Nanobody variants against a Bacillota histidinol-phosphatase

The target was histidinol-phosphatase from Bacillota: MKTLSDYHVHTSFSGDSNTSPETMIQQAAARGIRHICLTDHMDYDYTEGDVCFEFDPKEYFHRILPLRERYRDQIDVAIGIELGLQPYLSKKHHNLAFSHSFDFIIGSIHLVHTQDPYFPSYFEGRSEEDAYREYFQCALQNLESYSNFDTFGHLDYVVRYGPAQNRNYSYEKYRDIIDEILRSLIRRDIGLEINTGGYRCGLGTTNPCREIVSRYRELGGKIITLGSDAHSPEYLASQMEQAVRMAKECGFQSHFIFHNRKPEELPL

The starting nanobody, numbered sequentially along its chain, was: EVQLVESGGGLVQPGRSLTLSCAASGFTLIDYLIGWYRQAPGKQRELVAAIEGDRIHYADSVKGRFTISRDNAKNSIYLQMNSLRPEDTALYYCAAHARLYLAWYWGQGTQVTVSS

Structure prediction before any mutation:
Amino acid sequence: MKTLSDYHVHTSFSGDSNTSPETMIQQAAARGIRHICLTDHMDYDYTEGDVCFEFDPKEYFHRILPLRERYRDQIDVAIGIELGLQPYLSKKHHNLAFSHSFDFIIGSIHLVHTQDPYFPSYFEGRSEEDAYREYFQCALQNLESYSNFDTFGHLDYVVRYGPAQNRNYSYEKYRDIIDEILRSLIRRDIGLEINTGGYRCGLGTTNPCREIVSRYRELGGKIITLGSDAHSPEYLASQMEQAVRMAKECGFQSHFIFHNRKPEELPL
Amino acid sequence: EVQLVESGGGLVQPGRSLTLSCAASGFTLIDYLIGWYRQAPGKQRELVAAIEGDRIHYADSVKGRFTISRDNAKNSIYLQMNSLRPEDTALYYCAAHARLYLAWYWGQGTQVTVSS
């Protein structure tokens, strides 16, 4: 990657991350990241477990805007958010996006019928294959309900947590539903996130897997972002060189960053 | 740095009991989703039991026979396996997932063989 970017990063504003925004920015700059986007969780109505995934957007901007200015000669800091999509939340997400000057918005599926695949109970009482298919069906339903975001996050997230993970998983097995999702993204001008968190989860690949990234390109998809899903500084830009090589092999020459919801093309 | 070490496997007769132990080092178990997985010969790895905070989950095939527990003071988890059956024969793994790192950590496994 000629210009190192990380467009999926969490800070202490996320319920599952403990590092301050300033420390994450400093560590990103020290690692040679030129473009970072902070994308903390906003998962409304998340009732799985004991973690709260909501923060005050006014406090978020108040904390990060001065940091963006302070470090501007070292690193480009974009202020983003990761939305936990649920079909009935479209008005609430619209109001959030309209009321604040986010640079970049990730739409992600973390809950399927109120259950997070992170928890083993999501897989209870059915095959892994059926649980994976339901996750993708939920993704398509969410895209039909709300599409005012810039990239679709870690499209095959569920595979991180299946009992066999990706051992019995392939793009081909779910091609019918995955192609519908990809066509919906392209029709709506939504980019595809290439998320390196899959490497750390032991999948040996990104989320989504290579075959899905290749298919997105084949169907005419142009906009990709690259994100580590880092929840702590040591994972900033983790495995980004592997993800860049995979993206080039799939036919991409560029990745994208965002300012004020506008894509900017950068060479891979 | 992060290690999970299983122990307590062995050969047992059907209907008998075993307790598996998993000692964690390099991290504190209370902050993790942690549990037991198993892989029988020629089969896919499957979840047996998991715990995160106060939430406990069991696979349907072991409900009522197996109990998972956590001892925070010893930084360990246990799997009490009662009424063992030949189909429980497998390599049993302790595993932990940390959201902070988006990482799975796996032990080396301990063999449980149930046969007459």
């Amino acid at each position: 990657m000629k210009t190192l970017s990380d467009y999926h990063v969490h800070t202490s504003f996320s319920g599952d991350s403990n590092t301050s925004p300033e420390t994450m920015i400093q560590q990103a700059a020290a690692r040679g990241i030129r473009h970072i986007c902070l994308t903390d969780h906003m998962d409304y109505d998340y009732t799985e477990g004991d973690v709260c995934f909501e923060f005050d957007p006014k406090e978020y901007f108040h904390r990060i805007l001065p940091l963006r200015e302070r470090y501007r000669d070292q690193i480009d800091v974009a202020i983003g958010i990761e939305l936990g999509l649920q079909p009935y939340l479209s008005k609430k997400h619209h109001n959030l996006a309209f009321s604040h000057s986010f640079d970049f918005i990730i739409g992600s599926i973390h809950l399927v019928h109120t259950q997070d695949p992170y928890f083993p109970s999501y897989f209870e009482g059915r095959s892994e294959e059926d649980a994976y298919r339901e996750y993708f069906q939920c993704a398509l339903q969410n895209l039909e309900s709300y599409s005012n975001f810039d990239t679709f996050g870690h499209l095959d997230y569920v595979v991180r947590y299946g009992p066999a993970q990706n051992r019995n998983y392939s793009y081909e097995k779910y091609r019918d539903i995955i192609d519908e999702i990809l066509r919906s993204l392209i029709r709506r001008d939504i980019g595809l996130e290439i998320n390196t968190g899959g490497y750390r989860c032991g999948l040996g690949t990104t989320n989504p897997c290579r075959e899905i990234v290749s298919r997105y390109r084949e169907l005419g998809g142009k906009i990709i972002t690259l994100g580590s899903d880092a929840h702590s500084p040591e994972y900033l830009a983790s495995q980004m060189e592997q993800a860049v090589r995979m993206a080039k092999e799939c036919g991409f020459q560029s990745h994208f960053i965002f300012h004020n919801r506008k894509p900017e093309e950068l060479p891979l | 740095e992060v290690q999970l070490v299983e122990s307590g496997g062995g050969l047992v007769q059907p209907g008998r009991s075993l307790t598996l132990s998993c000692a964690a080092s390099g991290f504190t178990l209370i902050d993790y989703l942690i549990g037991w997985y198993r892989q029988a010969p020629g089969k896919q790895r499957e979840l047996v039991a998991a715990i995160e905070g106060d939430r406990i989950h069991y696979a349907d095939s072991v409900k009522g026979r197996f109990t998972i527990s956590r001892d925070n003071a010893k930084n360990s988890i246990y799997l009490q396996m009662n009424s063992l059956r030949p189909e429980d024969t497998a390599l049993y793994y302790c595993a932990a997932h940390a959201r902070l790192y988006l990482a799975w950590y796996w032990g080396q496994g301990t063999q449980v063989t149930v046969s007459s």

All structures and binding changes were predicted by a computational model, not measured.

The predicted interface for Leu102→Val was far better than that of the starting design. In CDR3, leucine had rested against target Arg200, Asp229 and His231 and shared a backbone hydrogen bond with Cys201. Valine retained only the His231 contact, but binder Ala103 now touched target Arg200, and binder Trp104 formed a backbone hydrogen bond with it. The shorter side chain may have let the neighbouring loop residues settle more favourably. This design became the current lead.

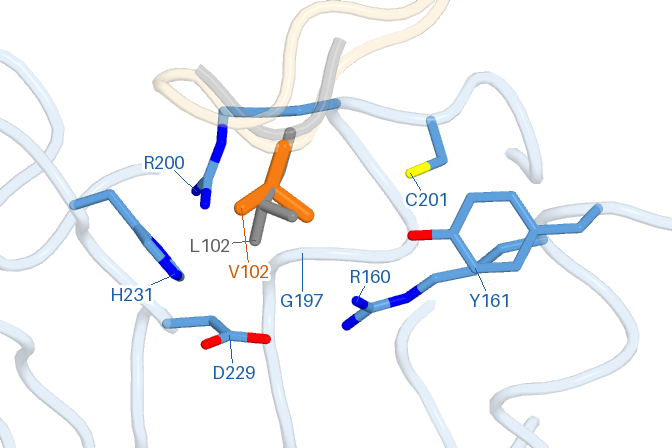
Leu102→Val is shown with the old side chain in gray, the new one in orange, and target residues including Arg200, Cys201, Asp229 and His231 in blue. The close-ups each come from a single predicted structure, whose polar contacts are dashed; the discussion ignores those that don't recur across predictions.

With Arg55→Asn + Arg99→Lys, the binder was predicted to underperform the current lead by a wide margin. Arg55 in CDR2 had formed a salt bridge with target Glu48 and touched Phe119, while Arg99 in CDR3 had lain against target Asp16 and Tyr118. The variant could not be placed reliably, so its contacts and each mutation's share of the loss were unknown.

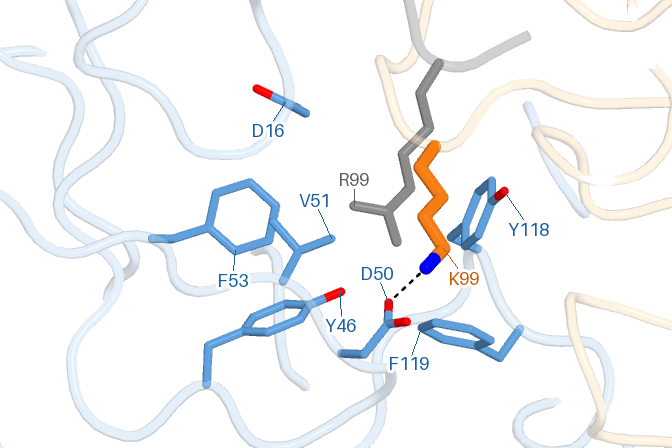
Arg99→Lys is shown with target Asp16, Tyr46, Phe53 and Tyr118.

Tyr105→Thr appeared to impair predicted binding severely. This CDR3 tyrosine had only grazed target Tyr235, and threonine made no lasting contact. Elsewhere, binder Gln44 lost hydrogen bonds to target Glu128 and Asn168, although new packing appeared at other sites. So marginal a contact hardly explained the loss, and the ring may instead have supported the loop's shape.

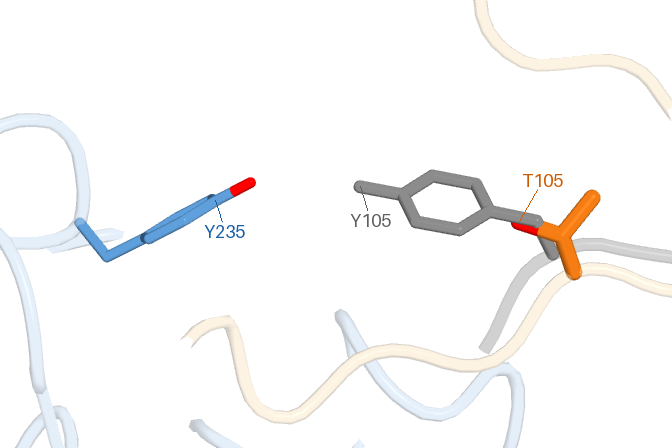
Tyr105→Thr is shown with target Tyr235.

For Arg99→Asn + Leu100→Tyr, modelled binding deteriorated sharply relative to the current lead. In CDR3, the arginine had contacted target Asp16 and Tyr118, and the leucine had met target His231. No dependable bound arrangement emerged, leaving it unclear whether the lost charge, the added ring or both were responsible.

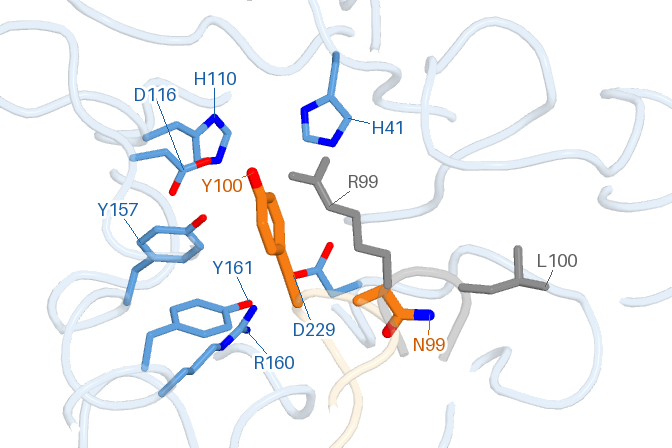
Arg99→Asn + Leu100→Tyr is overlaid on the earlier design's pose, with target Asp116, Arg160, Tyr161 and Asp229.

The computed interface for Ala103→Leu was far worse than that of the current lead. Both side chains at this CDR3 position touched target Arg200, so the added bulk found no new partner. Packing shifted elsewhere, and binder Gln44 again lost its hydrogen bonds to target Glu128 and Asn168, suggesting that leucine altered how the nanobody sat.

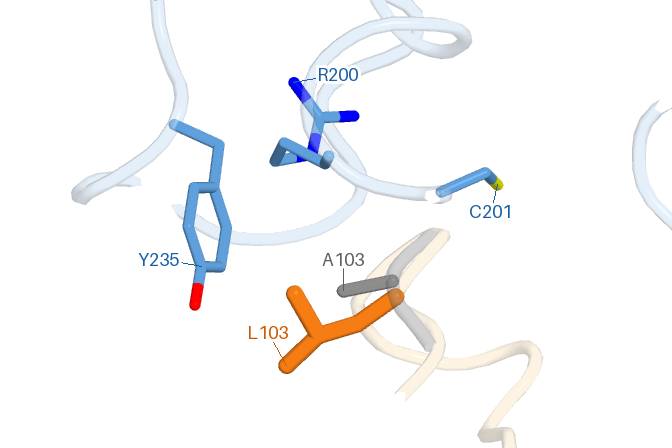
Ala103→Leu is shown with target Arg200, Cys201 and Tyr235.

The design carrying Ile34→Ala + Trp104→Arg was predicted to outperform the current lead and replaced it. Position 34 in CDR1 had no persistent target contact in either form. In CDR3, arginine preserved tryptophan's packing against target Tyr161 and Cys201 and its backbone bond with Arg200, while extending hydrogen bonding from the backbone of target Arg160 to those of Tyr161 and Gly162. A guanidinium group suits clustered backbone carbonyls, which plausibly helped, although neither mutation was tested alone.

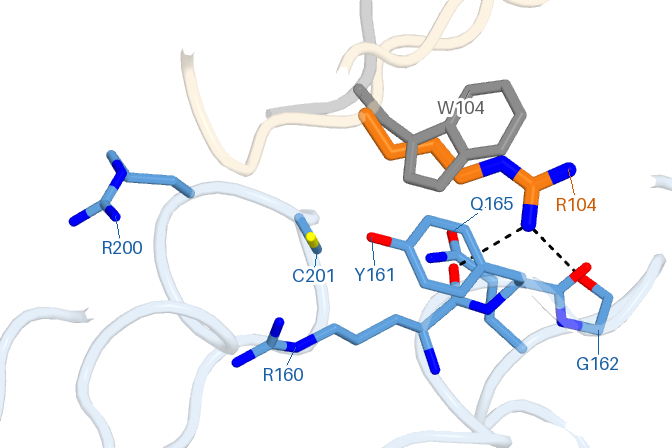
Trp104→Arg is shown with target Arg160, Tyr161, Gly162, Arg200 and Cys201.

Arg104→Ile appeared to weaken modelled binding greatly. Isoleucine still lay against target Tyr161 and Cys201 and kept the backbone bond with Arg200, but its hydrocarbon side chain could not hydrogen-bond to the backbone of target Arg160, Tyr161 or Gly162. This suggested that packing alone was insufficient at this CDR3 position.

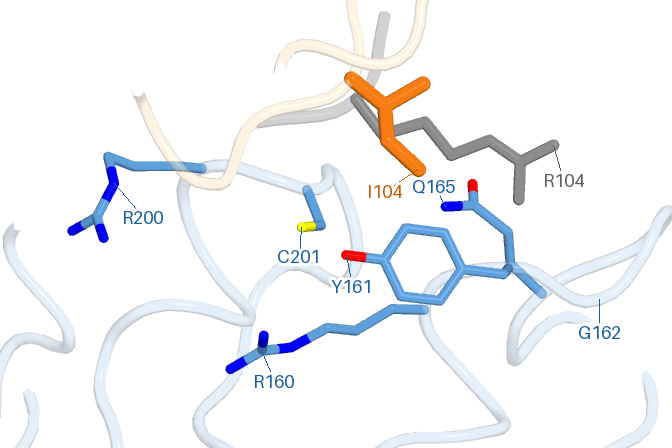
Arg104→Ile is shown with target Arg160, Tyr161, Gly162 and Cys201.

With Arg99→Leu + Arg104→Lys, predicted binding fell far below that of the current lead. There, binder Arg99 had a salt bridge to target Asp116, a hydrogen bond to Tyr46 and packing against Asp16, Phe53 and Tyr118. Leucine could not supply those polar bonds, and lysine offered the charge of binder Arg104 without its broad hydrogen-bonding group. Either might have mattered, but the variant's placement was too uncertain to tell.

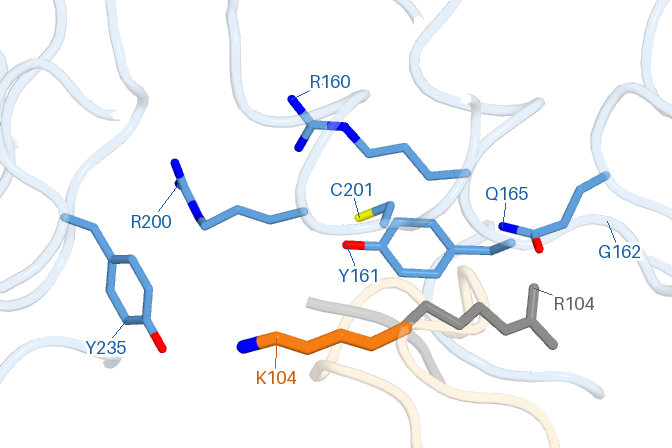
Arg104→Lys is overlaid on the earlier design's pose, with target Arg160, Tyr161, Gly162 and Gln165.

The modelled interface for Tyr101→Pro was much poorer than that of the current lead. Proline kept this CDR3 position's backbone hydrogen bond to target Arg200 but exchanged contact with Tyr235 for Gly197, Asp229 and His231. Binder Val102 meanwhile lost its contact with target Gly197 and its own bond to Arg200. The rigid ring may have bent the loop and displaced its neighbour.

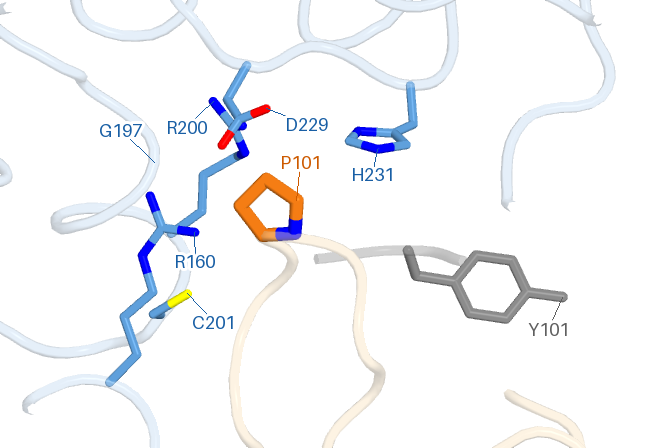
Tyr101→Pro is shown with the old binder overlaid on the new pose, alongside target Gly197, Arg200, Asp229 and His231.

With His97→Tyr, the binder was expected to underperform the current lead substantially. Both rings at this CDR3 position contacted target Tyr118 and Tyr161, but tyrosine traded a hydrogen bond to the Tyr118 backbone for one to Tyr161. Binder Gln44 also lost its bond to the backbone of target Glu128, and binder Val102 parted from target Asp229. The smaller histidine probably matched the local geometry better.

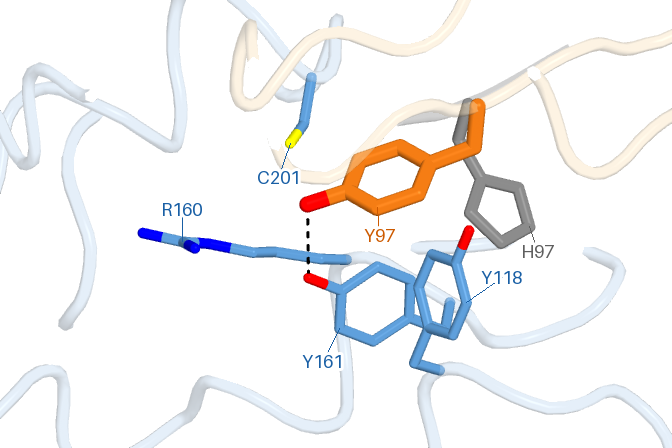
His97→Tyr is shown with target Tyr118, Arg160, Tyr161 and Cys201.

Arg55→Ile + Val102→Ile appeared to impair computed binding heavily. In the current lead, CDR2 Arg55 touched target Gly49, while CDR3 Val102 fitted against target Gly197, Asp229 and His231 and bonded through its backbone to Arg200. The variant yielded no trustworthy complex, so its contacts could not explain the result.

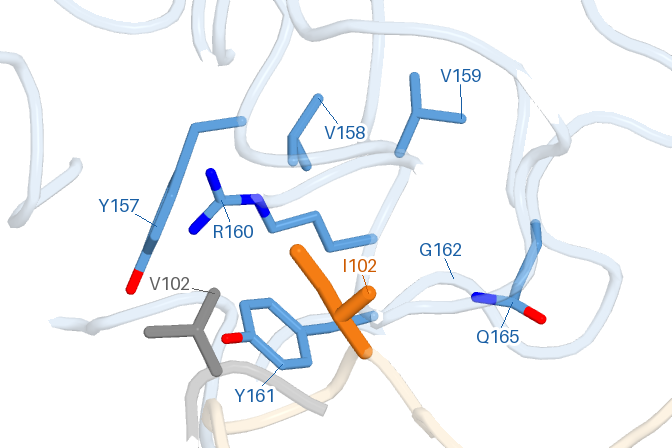
Val102→Ile is overlaid on the earlier design's pose, with target Tyr157, Arg160, Tyr161 and Gln165.

For Leu100→Glu + Tyr101→Leu, expected binding deteriorated relative to the current lead. CDR3 position 100 switched its contact from target His231 to Asp16, bringing like charges together. Binder Leu101 preserved the tyrosine's contacts with target Arg200 and Tyr235, but binder Arg104 lost its backbone bond with Arg200. Charge repulsion was a plausible contributor, though the two mutations were not separated.

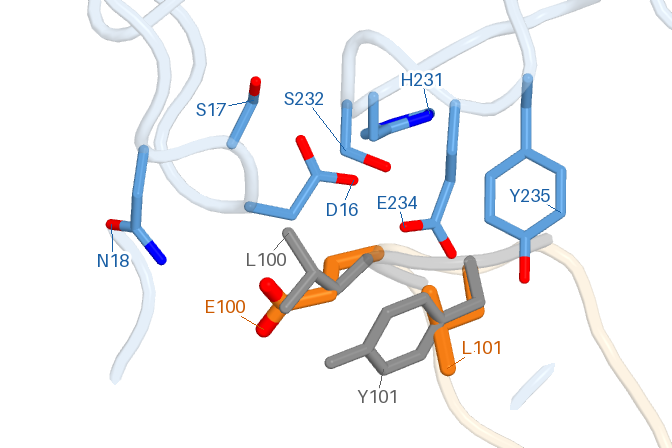
Leu100→Glu + Tyr101→Leu is shown with target Asp16, His231 and Tyr235.

The predicted interface for Ala98→Ser was better than that of the current lead, and the mutation was carried forward. Both residues at this CDR3 position only brushed target Tyr118, so the contacts did not explain the gain. The hydroxyl might have steadied the loop internally.

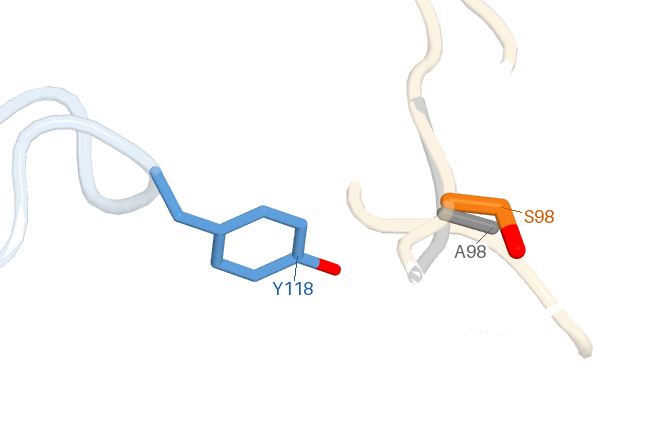
Ala98→Ser is shown with target Tyr118.

The design with Leu33→Tyr + Val102→Ile was predicted to perform far worse than the current lead. In CDR1, tyrosine added target Phe119 to the existing Tyr118 and Pro120 contacts. In CDR3, isoleucine lay against target Gly197 and Arg200 but lost Asp229, His231 and the hydrogen bond to Arg200, with which binder Arg104 also lost its backbone bond. Extra bulk at either site may have lifted the loop out of position.

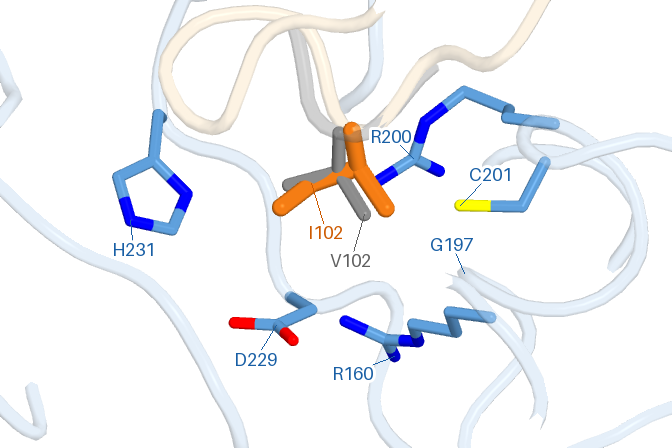
Val102→Ile is shown with target Gly197, Arg200, Asp229 and His231.

Leu33→Gly appeared to reduce predicted binding greatly. The CDR1 leucine had covered target Tyr118 and Pro120, whereas glycine scarcely reached Tyr118. Binder His97 also lost its bond to the target Tyr118 backbone and its contact with Tyr161, and binder His57 no longer pressed against target Glu124. Leucine probably supplied both hydrophobic packing and support for nearby residues.

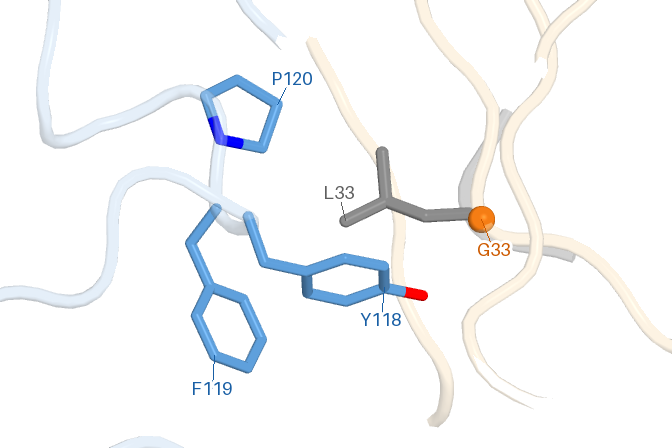
Leu33→Gly is shown with target Tyr118, Phe119 and Pro120.

The best design overall carried Ile34→Ala + Ala98→Ser + Leu102→Val + Trp104→Arg, had a confidently modelled interface, and was predicted to bind far better than the start: EVQLVESGGGLVQPGRSLTLSCAASGFTLIDYLAGWYRQAPGKQRELVAAIEGDRIHYADSVKGRFTISRDNAKNSIYLQMNSLRPEDTALYYCAAHSRLYVARYWGQGTQVTVSS

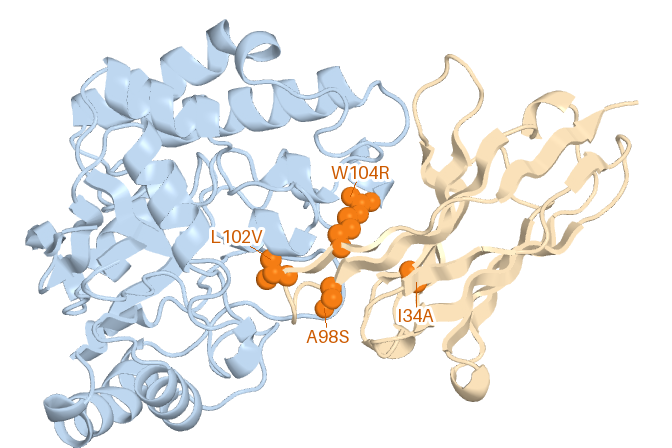
The whole final complex is shown with the target in pale blue, the binder in pale orange and the side chains that differ from the start as orange spheres.

The predictions favoured an interface carried mainly by CDR3. They preferred compact valine at binder position 102, against target Gly197, Asp229 and His231, within a stretch whose backbone bonded to target Arg200. At binder position 104 they favoured arginine, which could both pack and donate hydrogen bonds to the target backbone from Arg160 to Gly162. Histidine suited binder position 97, beside target Tyr118 and Tyr161, as did leucine at CDR1 position 33, over target Tyr118 and Pro120. Serine at binder position 98, alanine at 103 and tyrosines at 101 and 105 were also preferred. Binder Arg99, set among acidic and aromatic target residues, seemed worth retaining, although it, Arg55 and Leu100 were changed only in pairs.

The predictions disfavoured extra bulk at binder positions 97, 102 and 103, proline at 101, threonine at 105, glycine at 33 and a purely hydrocarbon side chain at 104. With less certainty, they also argued against an acidic binder residue next to target Asp16.